The target was the N-terminal Rossmann domain of ketol-acid reductoisomerase (NADP(+)), or KARI, from Leuconostoc mesenteroides subsp. cremoris.

Target sequence: TKMFYDKDIDTKPLENKKIAVIGYGAQGHAQANNLRVSGFDVIMGLRPGKSFDSVKKDGFEVYSAAEATAQADVVMMETPDELQAAVWEKEVEPNLKAGSDLGFSHGFNIVYGLIKPNADINVMIIAPKGPGNIERRQFVEGGGIPSLYGVHQDPTGDTAEVAKAYAKGIGSGCAGILET

Starting minibinder sequence: EREVMRFFFQNFVRHYRSYRRSGDATAAERRQLADFFLNFFRTDYPDAFAEYLRNGDPELVRAFREAVRDAFQ

This is the structural model for those sequences.
Amino acid sequence: TKMFYDKDIDTKPLENKKIAVIGYGAQGHAQANNLRVSGFDVIMGLRPGKSFDSVKKDGFEVYSAAEATAQADVVMMETPDELQAAVWEKEVEPNLKAGSDLGFSHGFNIVYGLIKPNADINVMIIAPKGPGNIERRQFVEGGGIPSLYGVHQDPTGDTAEVAKAYAKGIGSGCAGILET
Amino acid sequence: EREVMRFFFQNFVRHYRSYRRSGDATAAERRQLADFFLNFFRTDYPDAFAEYLRNGDPELVRAFREAVRDAFQ
């Protein structure tokens, strides 16, 4: 089992990439805020029917999931697992650029084939091991919670480095980032 | 898998105790943390979890059990 910490991880693979976090529940809120504090360029995407108000109040540029995806180099799906296939199909898939990094915090839809990204898309899993509110709180206090990471597709050859940089950005590097 | 269990048991116990000491976390938030780790272990590592509870580091296992008990009192 391979474990990575802050000192082991180069953030350059994620620097200068625009990150769209799709969904602003507890996990989306934590990841987006932690990444912004870490210095990354973060925008929010919301599925149809969701209010932009709280996201705007928190200081994020917020768009539809489709519009956020079209602008982004990294797209992180943080809508509930049962809604992800529909959001993917309608909003994300049509707008995702070749060579983009697509991320999930749970492997369900990818592992079981409910979401099947084109072969030219990098696919990664970054699974923080704690509830989103705790992930956020630990980060604000100067720490973090651990994460698992995995790579499902890697056409560009650097998806593992992007995933580790992302996990470092949400605060997992002080606690441990476990390769699966 | 034993090393993974030790790592996550230590992580949970440390965070739970920090929450208990700080006073900032509500009882519901402490329960949420415990539920998360139990679900994670039972889903992703059921056999390793059971084995570690039985044969893992006795002090760490005791600390883990105490934290879970406190969370669900």

All structures and binding effects described here were computed rather than measured.

Adding F37E to the binder was predicted to make binding far weaker. F37, on the binder's second helix, had only grazed target K129, and the mutant could not be placed on the target with confidence. A nearby lysine was apparently not enough to offset putting a charge in a probably sheltered position. The starting design remained the reference, the best design so far.

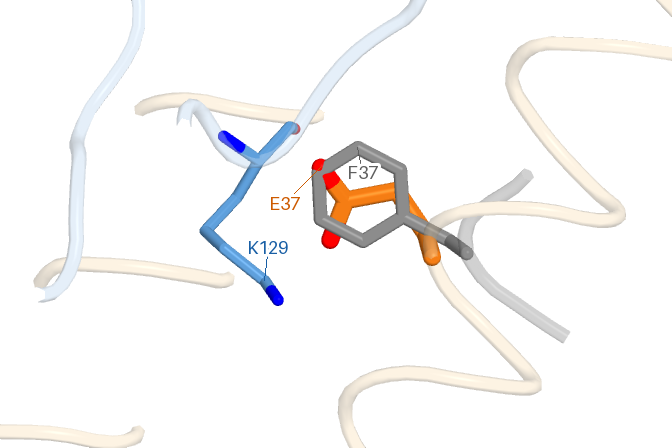
F37E beside target K129, with the old side chain gray, the new one orange and target residues blue. Throughout, dashed lines are the polar contacts of just the one model drawn; the text goes by what most predictions agree on, which may be fewer bonds.

When F8L and E51D were introduced together, the modelled complex was far weaker and had no reliable pose. Binder F8, on the first helix, had packed against target K129, P146, L148 and L178, while E51, on the third, had no steady contact. Loss of the ring was the likelier cause, though the mutations were not separated.

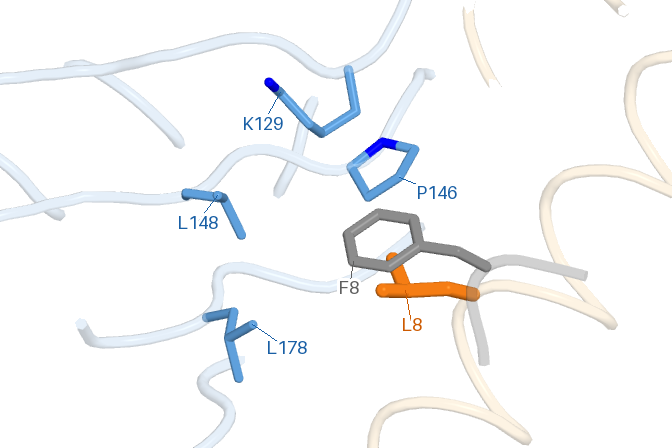
F8L among target K129, P146, L148 and L178.

With Y19W and L33M, predicted binding went down. Binder Y19 had rested on target I134 and R137, and binder L33 on I134. Both mutations thus altered the packing around one target isoleucine, but the mutant's placement was too uncertain to show which did the harm.

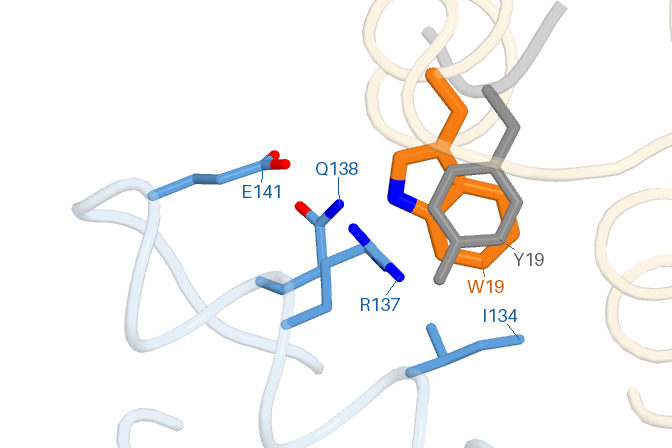
Y19W near target I134, R137, Q138 and E141.

The computed binding call for F8Y was a large loss. One added hydroxyl on the ring that had sat among target K129, P146, L148 and L178 left the binder without a dependable pose. This largely nonpolar pocket probably offered the hydroxyl too little room or no hydrogen-bond partner.

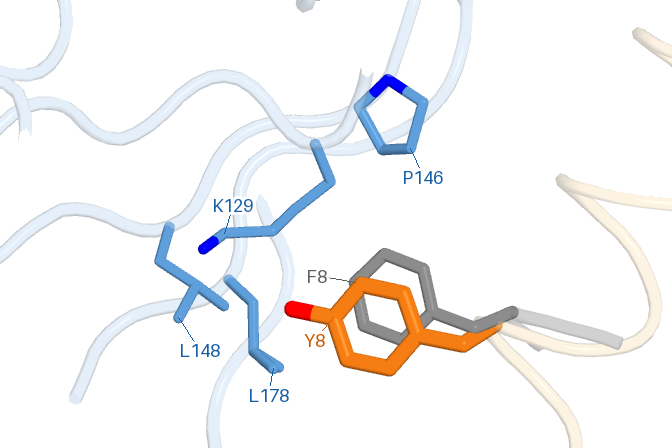
F8Y among target K129, P146, L148 and L178.

For F36M, the model gave severely impaired binding. Binder F36 had lain across the target loop of K129, G130 and P131, and no convincing arrangement emerged with methionine. Glycine leaves the backbone exposed, and a flat ring plausibly covered it better than a flexible chain could.

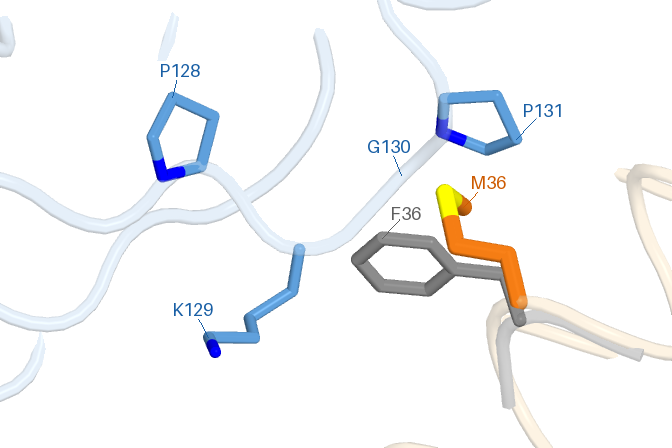
F36M laid onto the earlier design's pose, with target P128, K129, G130 and P131.

Adding F37W was expected to leave binding about the same. The larger ring packed on target K129 and P146, but binder F8 lost its contacts with those same residues. Tryptophan seemed to trade one set of contacts for another, and the starting design stayed the reference.

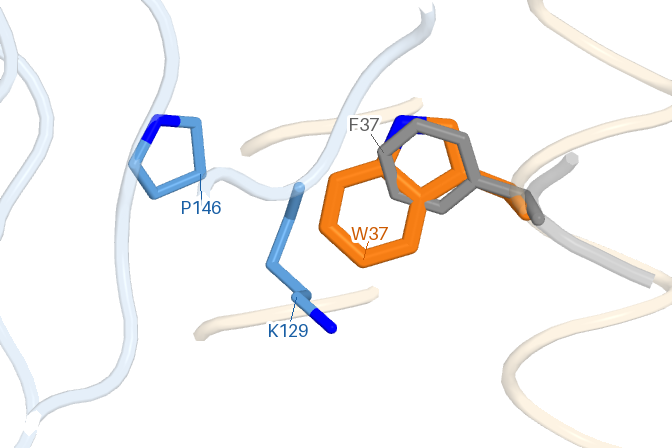
F37W beside target K129 and P146.

When Y19L was introduced, the predicted complex was far tighter. Leucine kept the tyrosine's packing on target I134 and gave up that on R137, while binder D24 no longer lay close to the like charge of target E141. A smaller aliphatic side chain may have fitted this target helix better and eased the repulsion, although the contacts explained so large a gain only in part. This mutant became the reference.

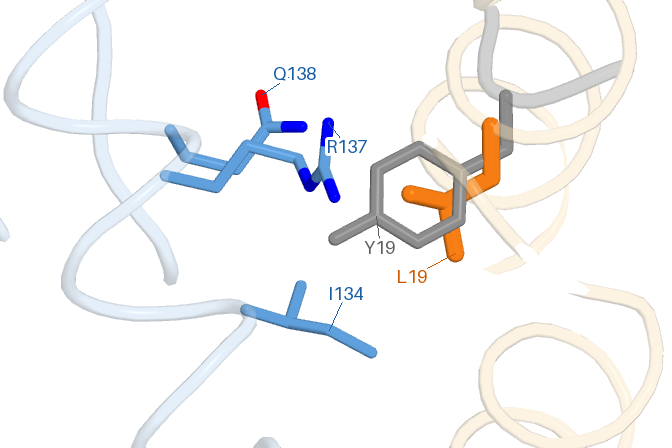
Y19L near target I134, R137 and Q138.

With S22E and F37Y, computed binding went up sharply. Binder S22 had hardly reached target R137, whereas E22 formed a salt bridge with it, albeit near the negative charge of target E141. Binder Y37 kept the packing that F37 had on target K129 in the reference and added a hydrogen bond to its backbone. Elsewhere, binder H15 gained a hydrogen bond to target Q138, and binder L19 lost touch with target I134. This comparison alone could not divide the credit, and both mutations entered the reference.

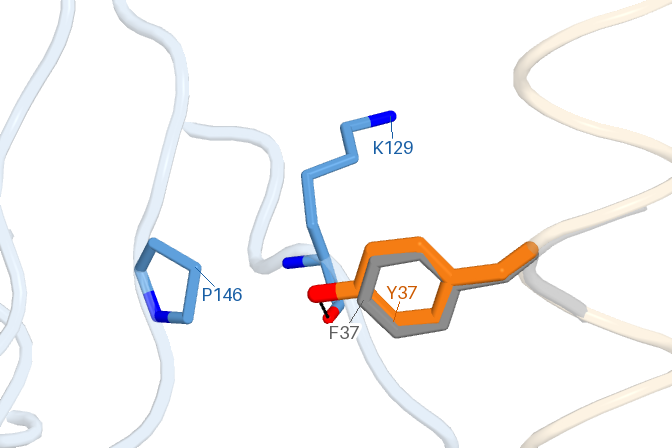
F37Y beside target K129 and P146.

The prediction for F7G with L33Y was a large loss of binding. Binder F7 had covered target M3, P146, A175 and G176, binder L33 had touched target I134, and the mutant found no trustworthy pose. Glycine removed a broad nonpolar surface and may have loosened the helix, while tyrosine may have crowded I134. Either could have been responsible.

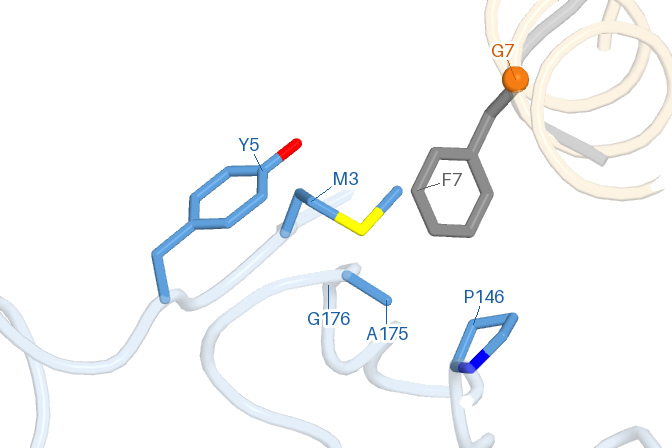
F7G laid onto the earlier design's pose, with target M3, Y5, P146, A175 and G176.

For L33M alone, the model returned impaired binding. Methionine packed on target I134 as leucine had, and binder L19 even regained its contact there, so the contacts did not explain the loss. Ordering the more flexible side chain may have cost more. The reference kept L33.

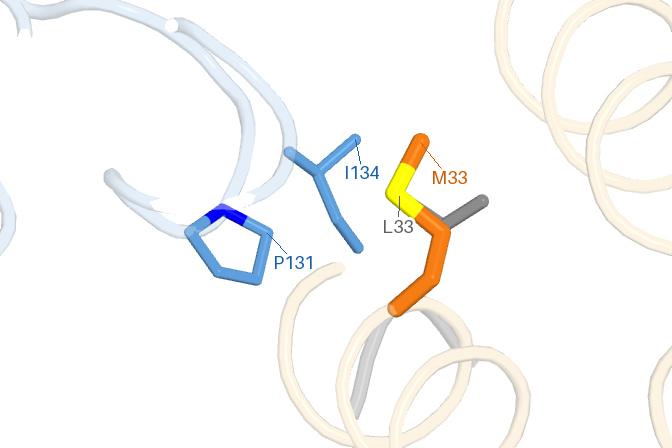
L33M near target P131 and I134.

Adding F7I made predicted binding little different. Isoleucine held on to target M3 but lost the ring's packing on P146, A175 and G176. Meanwhile, binder N11 gained packing and a backbone hydrogen bond at target A175, and binder S18 gained a hydrogen bond to target E141. These may have compensated for the smaller side chain. The mutation was not carried forward.

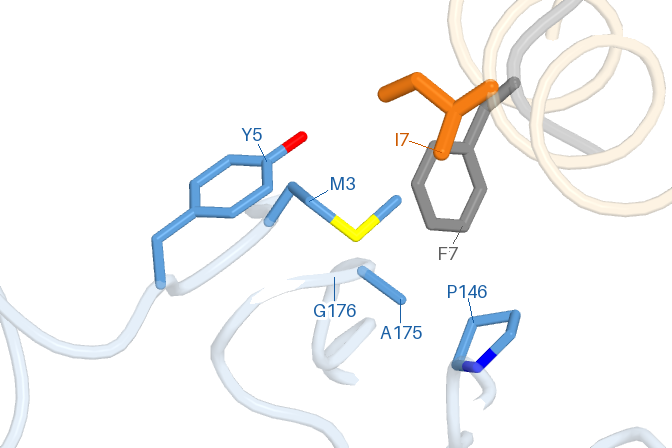
F7I among target M3, Y5, P146, A175 and G176.

When N11T and L19K were introduced, the modelled complex was weaker. Threonine preserved the packing on target P146, and lysine exchanged packing on target R137 for a salt bridge with E141. Binder F7 shifted from target A175 and G176 to L178, and binder H15 lost its hydrogen bond to the backbone of target G144. The new charge pair apparently could not repay these changes, though neither mutation could be blamed alone.

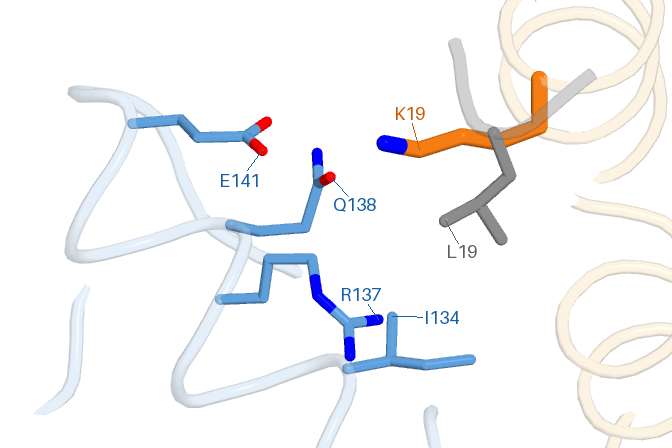
L19K near target I134, R137, Q138 and E141.

With L19G, expected binding fell. Glycine scarcely met target R137, where leucine had packed, and the salt bridge from binder E22 to that arginine disappeared. Since leucine had also outperformed tyrosine, the position seemed to suit a medium-sized nonpolar side chain that supports a helix.

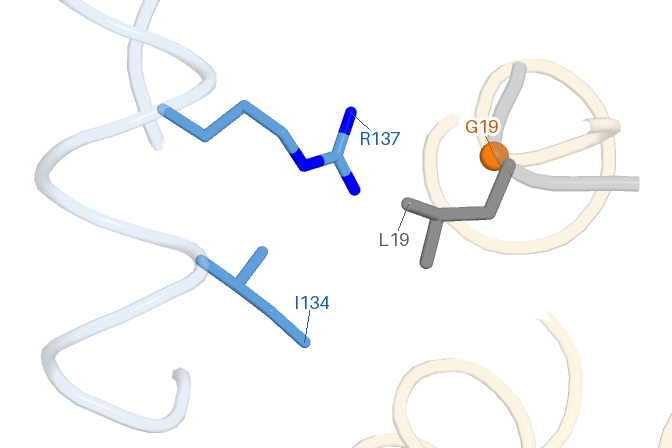
L19G near target I134 and R137.

The computed call for E22S was essentially no change in binding. The restored serine hydrogen-bonded to target R137, giving up both the salt bridge and the unfavorable closeness to target E141, effects that may have cancelled. This reversal isolated F37Y and pointed to it as the main source of the earlier paired gain. The reference retained E22.

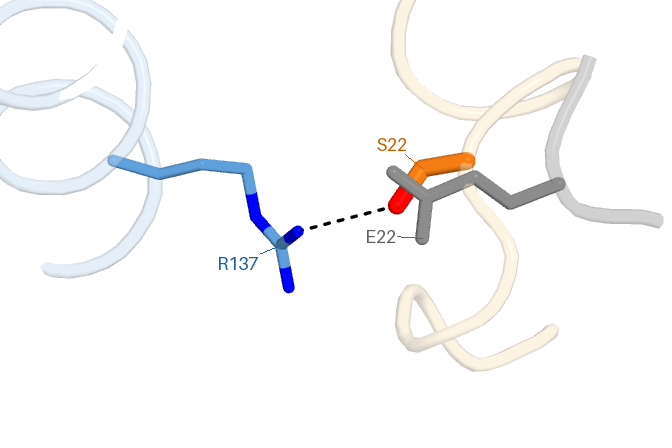
E22S beside target R137.

For H15I, the model gave improved binding. Isoleucine kept the packing on target Q138 and I145 but lost the histidine's hydrogen bonds to Q138 and the G144 backbone. Binder R14 took up a bond to that backbone, and binder N11 gained one to the backbone of target A175. A nonpolar side chain probably suited I145 better while its neighbors supplied the polar contacts. This mutant became the reference.

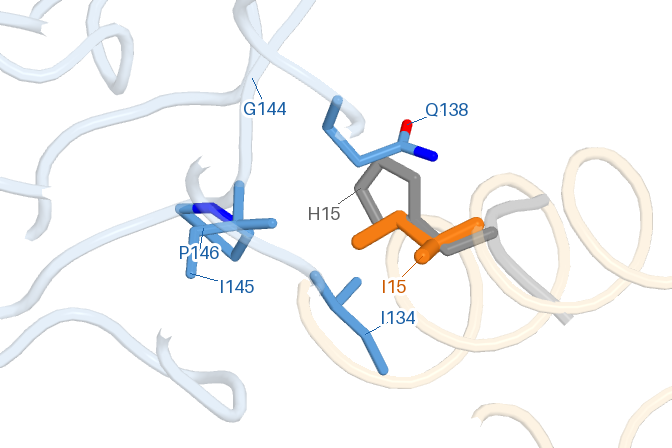
H15I among target I134, Q138, G144, I145 and P146.

The best design overall carried H15I, Y19L, S22E and F37Y. It was predicted to bind far better than the starting design, with a confidently modelled interface.

Final sequence: EREVMRFFFQNFVRIYRSLRREGDATAAERRQLADFYLNFFRTDYPDAFAEYLRNGDPELVRAFREAVRDAFQ

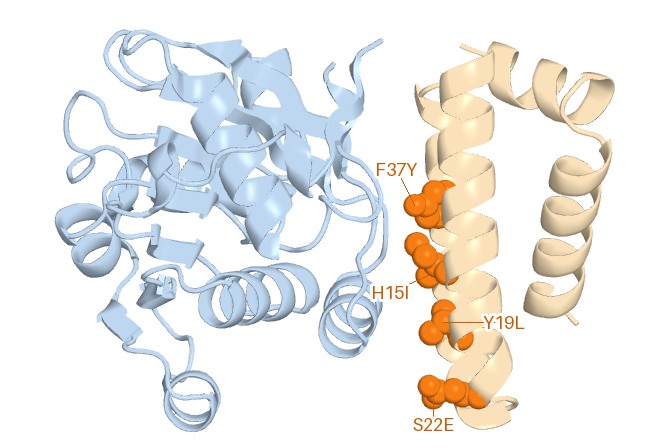
The final complex, with the target pale blue, the binder pale orange and the side chains that differ from the start as orange spheres.

The predictions favored a binder with aromatic rings gathered around target K129: F8 in the pocket it forms with P146, L148 and L178, F36 over G130 and P131, and Y37 reaching the K129 backbone with a hydrogen bond. Along the target's helix, they favored branched aliphatic side chains, with I15 against Q138 and neighboring I145, L19 against R137, and L33 against I134. Binder position 7 accepted phenylalanine or isoleucine, and position 22 serine or glutamate. Binder V4 and F40 added packing, and R14, S18, E29 and Q32 added polar contacts, but none of these was varied.

The predictions disfavored glutamate at binder position 37, tyrosine at 8, methionine at 33 or 36, and glycine or tyrosine at 19. New salt bridges brought no clear benefit. The modelled gains went instead with well-sized nonpolar side chains and hydrogen bonds to the backbone of the target's loops.